Side-chain changes in a minibinder against an anti-sigma F factor antagonist

The starting design is an 87-residue minibinder that lays its first helix and second strand against a largely helical face of its target, the anti-sigma F factor antagonist from Eubacteriales. All structures here are predicted, and each outcome is computed from the modelled interface rather than measured.

Target sequence: MKIECKKINRTLLVKLYGEIDHHYTEDIRDKIDREFNKQGCNNIILDFEDVGFMDSSGIGMIIGRYKIAQEKGGKACAFGLKDNAKRIFDMSGLNKLIACFQTKEEAINSI

Starting design: VRFIDLDPDDDDEFWNKVIGIFIKNLYEYLKEKAKEKGLPLSKVKFKFDFDGEYTITVSYDDKKGILKVTRKKGKEIKIKRFKVEEQ

In silico complex, binder last:
């Protein structure tokens, strides 16, 4: 499990790698929240292109990041979901809360 | 199936939106769990952690037709109740 953060204007681009499960969600949450506040962002984009697996704890982590963006008057979205992660995202109903795009460019242009 | 929020003014805008989006999925999951165990819907519940901060409990009262979602964070407890109506 690896996480990388990059600032683009007022947007925190968060790239996640590997498997997202209850063993890592606390660390992911803490890193994203720390960088989001430190960088002065109000939007969050989650990059799932290199995520091979996600369980239900990942859904909660994503909703939590939507909450912190909303508290700053910003937006949250995702891109690159595939396979299991896409299935879990859609089956949970999360796609009704957070827009998901196929590419980075689409996600950046949506905010 | 329709869900009527019995506590519309008790929660903030975020939680009202989130629970409203997921309430059908929570209800369907509870029904699947009851079917797997061979129990009435009122005899099952499920509980899960949410974002490392909240414990969510879902249960159903079949006498009143009410789906209950309890959200706990430390000592804080919030309860949302939905009347479940067939359509």
């Amino acid at each position: 499990m690896k996480i990388e953060c990059k600032k683009i204007n007022r947007t925190l681009l968060v790239k996640l790698y590997g498997e997202i499960d209850h063993h890592y969600t606390e660390d992911i949450r803490d890193k994203i929240d720390r960088e989001f506040n430190k960088q002065g962002c109000n939007n969050i984009i989650l990059d799932f292109e290199d995520v091979g697996f996600m369980d239900s704890s990942g859904i909660g982590m994503i909703i939590g990041r939507y909450k912190i963006a909303q508290e700053k008057g910003g937006k949250a979205c995702a891109f690159g979901l595939k396979d299991n992660a896409k299935r879990i995202f859609d089956m949970s109903g999360l796609n009704k809360l957070i827009a998901c795009f196929q590419t980075k460019e689409e996600a950046i242009n949506s905010i | 199936v329709r869900f009527i929020d019995l506590d519309p003014d008790d929660d903030d805008e975020f939680w009202n939106k989130v629970i409203g989006i997921f309430i059908k999925n929570l209800y369907e999951y509870l029904k699947e769990k009851a079917k797997e165990k061979g129990l009435p819907l009122s005899k099952v519940k499920f509980k899960f952690d949410f974002d490392g901060e909240y414990t969510i409990t879902v249960s159903y009262d079949d006498k009143k037709g009410i789906l209950k979602v309890t959200r706990k964070k430390g000592k804080e407890i919030k309860i949302k109740r939905f009347k479940v109506e067939e359509q």

From the binder's helix, Phe14, Val18 and Phe22 converge on target Ile63, while Lys17 and Asn25 supply hydrogen bonds. From its strand, Phe50 covers target Gly60 and Ile63. Each variant is compared with the working design, the best so far, and its mutations are kept only if it ranks higher.

1. The variant p.Phe14Tyr with p.Phe22Val ranks lower. Binder Phe14 lies against target Ile63, Tyr66 and Lys67, and binder Phe22 spans target Ile63 and Ser92 to Leu94. The variant has no reliable pose, but valine may be too short for that span, or the added hydroxyl may fit poorly.

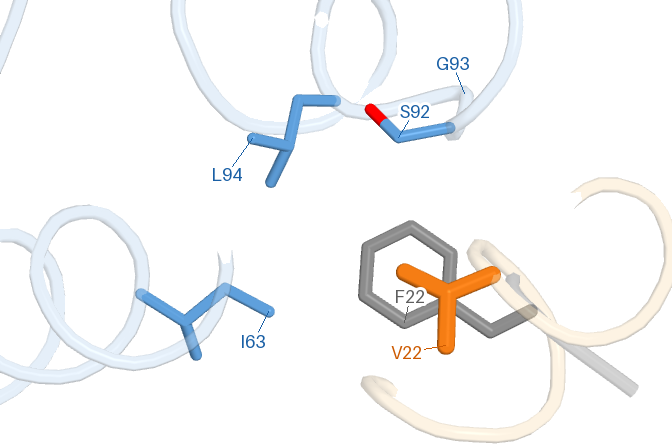
The p.Phe22Val site, with the old side chain gray, the new one orange, and target Ile63, Ser92, Gly93 and Leu94 blue. Dashes in these pictures mark polar contacts in a single prediction; the discussion ignores those that don't recur across predictions.

2. Combining p.Phe50Gln and p.Tyr54Trp is expected to reduce affinity. Binder Tyr54, on the third strand, has no steady target contact, whereas Phe50 covers target Gly60 and Ile63. Glycine leaves a flat patch that probably suits a ring better than an amide, although the variant's placement is uncertain.

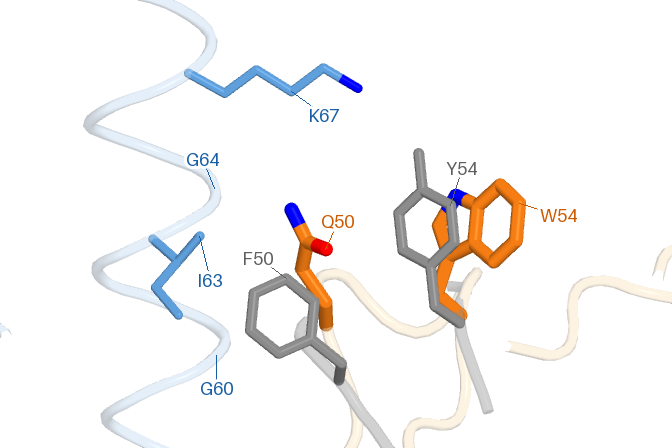
Mutations p.Phe50Gln and p.Tyr54Trp, with target Gly60, Ile63, Gly64 and Lys67.

3. With p.Lys17Leu and p.Asp51Leu, the design comes out behind in the prediction. Binder Lys17 donates a hydrogen bond to target Tyr66, and binder Asp51, in a loop, forms a salt bridge with target Arg65. No dependable pose emerges, but a leucine side chain can supply neither interaction.

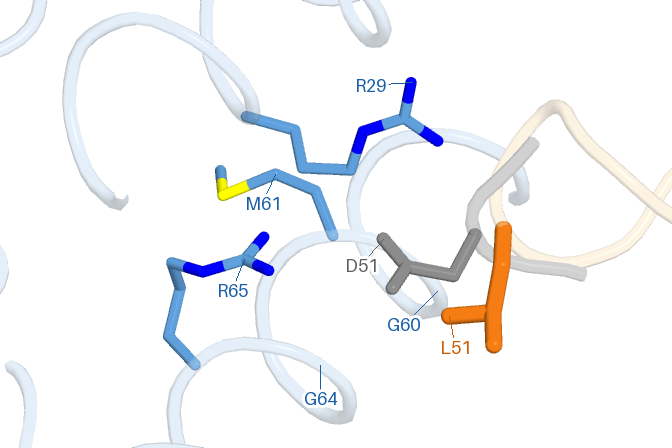
The p.Asp51Leu site, with target Arg29, Gly60 and Arg65.

4. Predicted affinity is lower for p.Ile21Glu with p.Phe22Gln. Binder Ile21 rests on target Gly93, Lys96 and Leu97, next to the patch under binder Phe22. Making both positions polar plausibly weakens this packing, though the new contacts cannot be assigned.

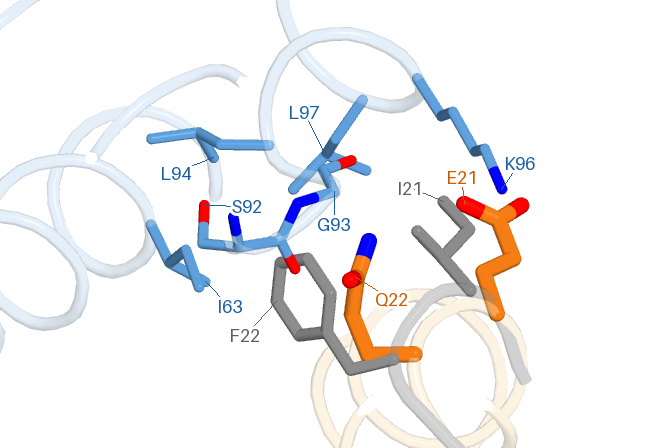
Mutations p.Ile21Glu and p.Phe22Gln laid onto the earlier pose, with target Ile63, Gly93, Lys96 and Leu97.

5. The variant p.Ile21Lys with p.Phe22Met ranks far higher and becomes the working design. Binder Lys21 still lies along target Lys96 and Leu97, presumably through its hydrocarbon stem, and Met22 keeps the partners of the ring it replaces. Binder Asn25 shifts its hydrogen bonding from the backbone of target Met91 and Ser92 to that of Asp90, while binder Leu26 reaches target Ser92. Flexible methionine may let the helix settle better, but the two mutations' effects cannot be separated.

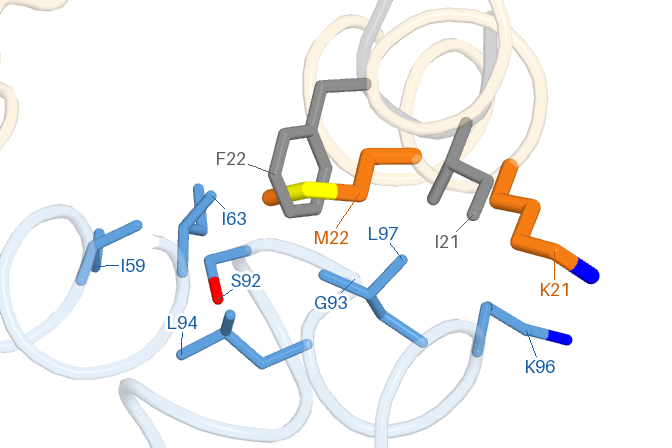
Mutations p.Ile21Lys and p.Phe22Met, with target Ile63, Ser92, Leu94, Lys96 and Leu97.

6. Together, p.Phe14Ile and p.Glu32Phe are expected to reduce affinity sharply. The first removes the ring beside target Tyr66, and the second removes a salt bridge from the binder helix to target Arg87. Either loss could explain why the complex is no longer modelled with confidence.

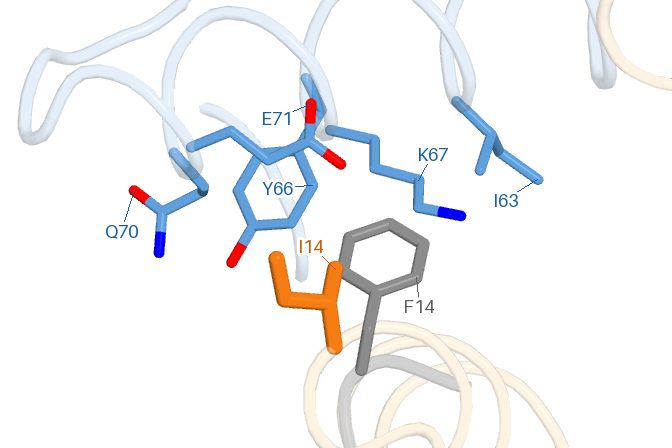
The p.Phe14Ile site, with target Ile63, Tyr66 and Lys67.

7. The pair p.Asp49Pro and p.Glu86Asn comes out ahead in the prediction and is kept. Binder Asp49 only grazes target Ser57, Gly60 and Met61, whereas proline sits against Ser57 and may stiffen the strand. Binder loop position 86 has no steady contact in either form, so proline is the likelier contributor, though this is unproven.

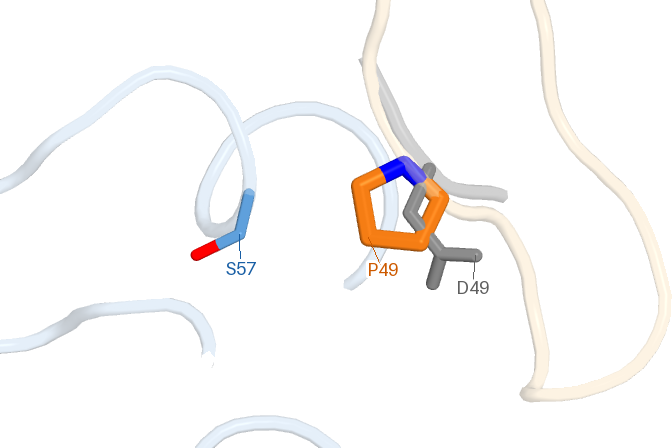
The p.Asp49Pro site, with target Ser57.

8. A design carrying p.Phe46Asn and p.Lys47Arg is expected to be a much weaker binder. Binder Arg47 preserves the backbone hydrogen bond to target Ser56, but Asn46 gives up the ring's packing on target Ser56 and Ile59. Binder Phe14 and Val18 also leave target Ile63, suggesting that the ring supports the wider interface.

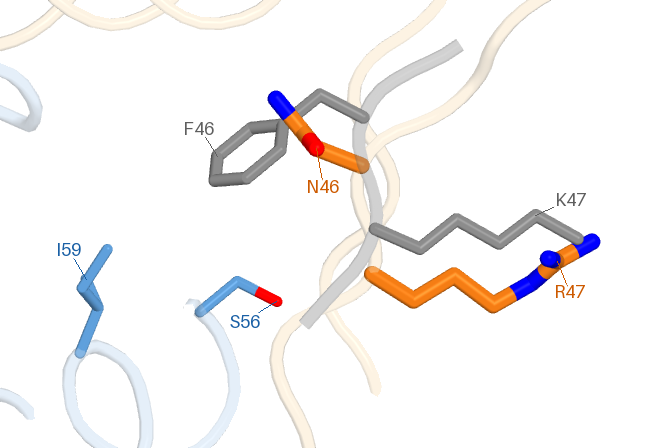
Mutations p.Phe46Asn and p.Lys47Arg, with target Ser56 and Ile59.

9. Predicted affinity is higher with p.Leu6Glu and p.Tyr54Trp, and both join the working design. Neither binder position, one in a loop and one on the third strand, steadily touches the target before or after, so contacts do not explain the gain. Tolerance of Trp54 here points toward p.Phe50Gln as the liability in variant 2.

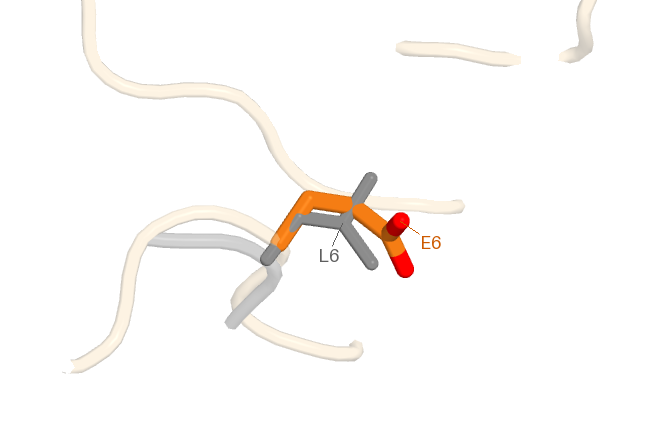
The p.Leu6Glu site, with no target residue close enough to draw.

10. The variant p.Phe14Leu with p.Tyr29Phe ranks lower. On the binder helix, Phe29 still meets target Met91, but Leu14 trades target Ile63 and Tyr66 for Gln70 while retaining Lys67. Alongside variants 1 and 6, this suggests that binder position 14 prefers phenylalanine specifically.

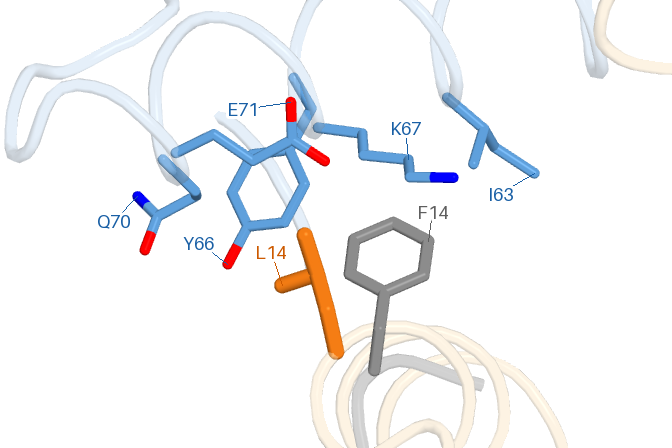
The p.Phe14Leu site, with target Ile63, Tyr66, Lys67 and Gln70.

11. Introducing p.Lys33Glu and p.Phe50Glu is expected to give a weaker binder. Binder helix position 33 has no steady contact either way, but Glu50 loses the ring's hold on target Gly60, Ile63 and Gly64. Binder Asp51 also comes near the like-charged target Asp33, and the salt bridge to target Arg87 disappears. Lost packing and repulsion may both contribute.

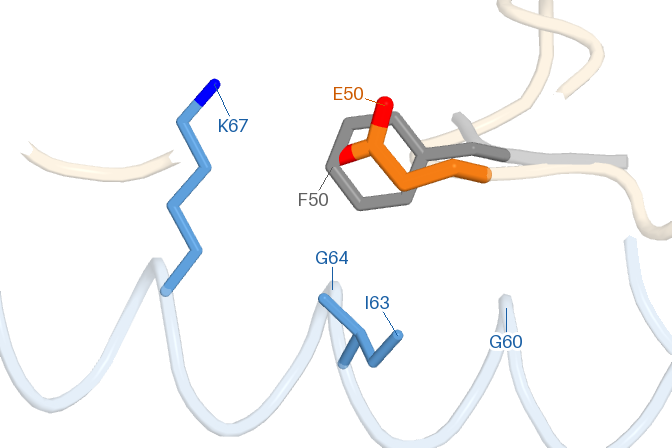
The p.Phe50Glu site, with target Gly60, Ile63, Gly64 and Lys67.

12. With p.Tyr29Lys and p.Pro49Ser, the design falls far behind in the prediction. Binder Tyr29 and Pro49 rest on target Met91 and Ser57 respectively, whereas their polar replacements only brush the surface. The backbone hydrogen bond from binder Lys47 to target Ser56 also goes, so both helix and strand appear to loosen.

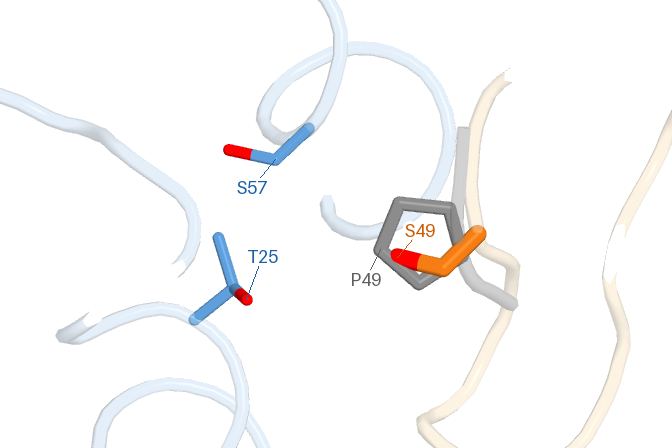
The p.Pro49Ser site, with target Thr25 and Ser57.

13. Together, p.Glu13Pro and p.Leu26Ile are expected to enhance affinity, and they are carried forward. In the binder helix, position 13 has no steady contact before or after, and Ile26 stays on target Ser92. Binder Phe46 now reaches that serine too, but other contacts vanish, including the salt bridge to target Arg87. The contacts offer no clear explanation.

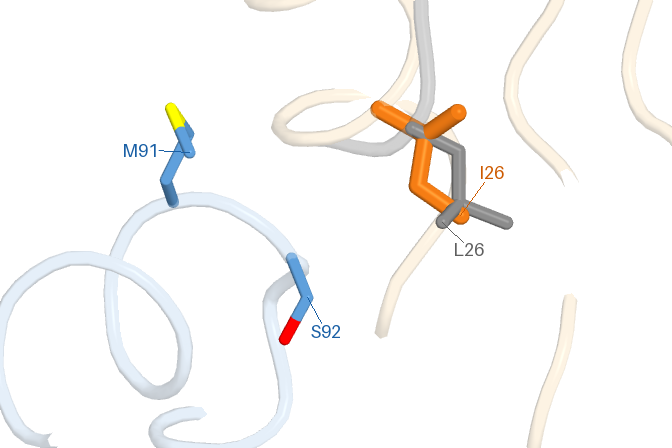
The p.Leu26Ile site, with target Met91 and Ser92.

14. The pair p.Phe46Lys and p.Phe48Met ranks far lower. The two rings of the binder strand jointly cover target Ser56, Ile59, Gly60, Ile63 and Ser92. Lysine scarcely reaches Ser56, methionine makes no lasting contact, and the strand's hydrogen bond to Ser56 is lost. Aromatic bulk probably holds this edge in place.

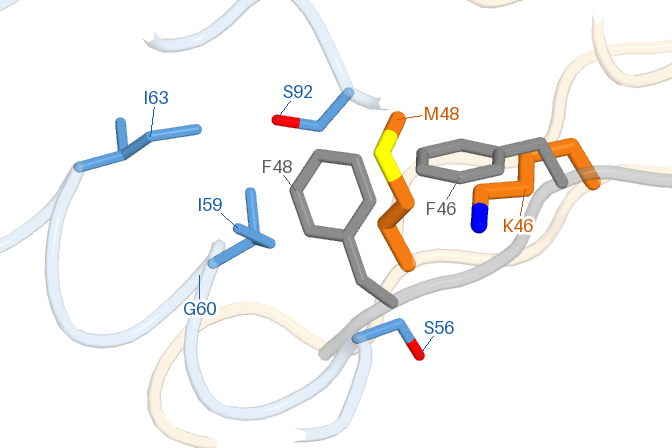
Mutations p.Phe46Lys and p.Phe48Met, with target Ser56, Ile59, Gly60, Ile63 and Ser92.

15. Predicted affinity is much lower for p.Lys17Leu with p.Met22Asn. Leucine cannot keep the hydrogen bond to target Tyr66, and short, polar asparagine seems ill suited to methionine's place against target Ile63 and Leu94. The pose is too uncertain to confirm either explanation.

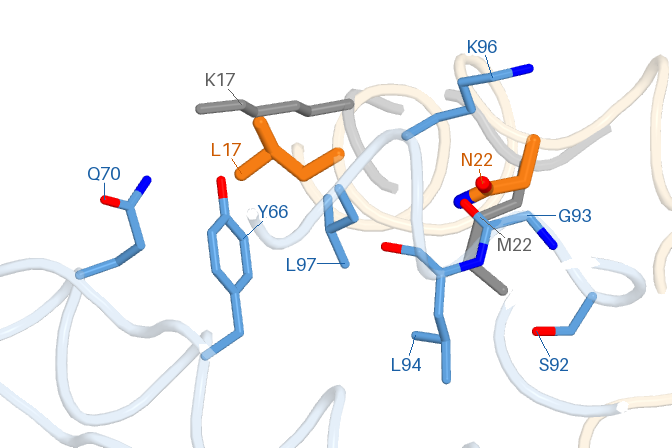
Mutations p.Lys17Leu and p.Met22Asn laid onto the earlier pose, with target Tyr66, Ser92, Gly93 and Leu94.

16. The variant p.Val18Asp with p.Gly52Asn comes out far behind in the prediction. Binder Val18 nestles against target Ile63 and Leu97, whereas Asp18 meets target Lys96 in a different pose, perhaps because burying a charge is costly. Binder loop position 52 loses its faint contact with target Glu26 and Arg29.

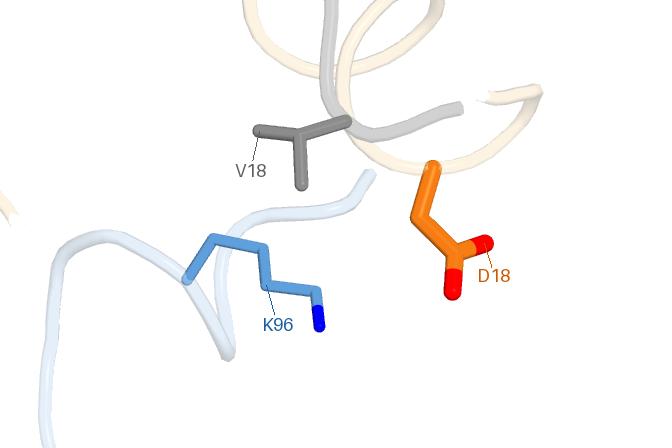
The p.Val18Asp site, with the old binder laid onto the new pose and target Lys96 drawn.

17. Combining p.Lys17Ser and p.Pro49Ser is expected to reduce affinity greatly. Binder Ser17 loses the hydrogen bond to target Tyr66, probably for lack of reach, and binder Ser49 only skims target Ser57 and Gly60. The parallel with variant 12 supports a role for proline, though neither variant isolates it.

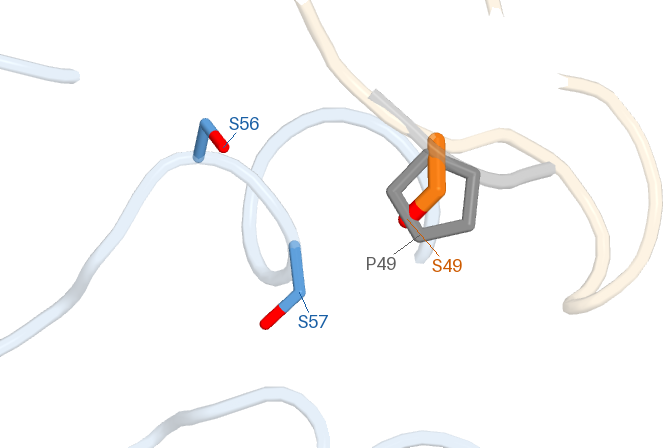
The p.Pro49Ser site, with target Ser56 and Ser57.

The best design overall is variant 13, which ranks far higher than the start and has a confidently predicted interface. It carries p.Leu6Glu, p.Glu13Pro, p.Ile21Lys, p.Phe22Met, p.Leu26Ile, p.Asp49Pro, p.Tyr54Trp and p.Glu86Asn.

Final design: VRFIDEDPDDDDPFWNKVIGKMIKNIYEYLKEKAKEKGLPLSKVKFKFPFDGEWTITVSYDDKKGILKVTRKKGKEIKIKRFKVENQ

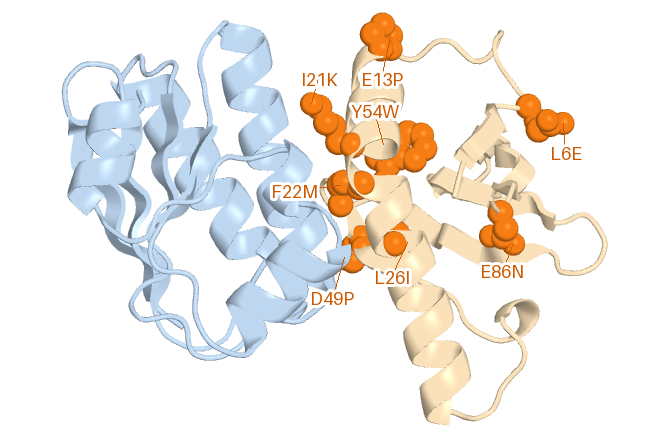
The whole final complex, with the target pale blue, the binder pale orange and side chains that differ from the start as orange spheres.

Because mutations come in pairs, preferences at single positions remain inferences. The predictions favor a binder that surrounds target Ile63 with nonpolar side chains: Phe14, Trp15, Val18 and Met22 from the helix, and Phe48 and Phe50 from the strand, where rings also cover the target's glycines. Binder Phe46 and Pro49 extend this surface to target Ile59 and Ser57, and a ring at binder position 29 covers target Met91.

At the rim, they favor a long hydrogen-bond donor at binder position 17 for target Tyr66, and lysine at binder position 21 in company with Met22. Hydrogen bonds from binder Asn25 and the backbones of Lys47 and Asp51 complete the interface, while the salt bridge to target Arg87 appears dispensable. The predictions disfavor replacing the binder's phenylalanines at 14, 46, 48 and 50, charge at 18, short or polar side chains at 22, and serine at 49.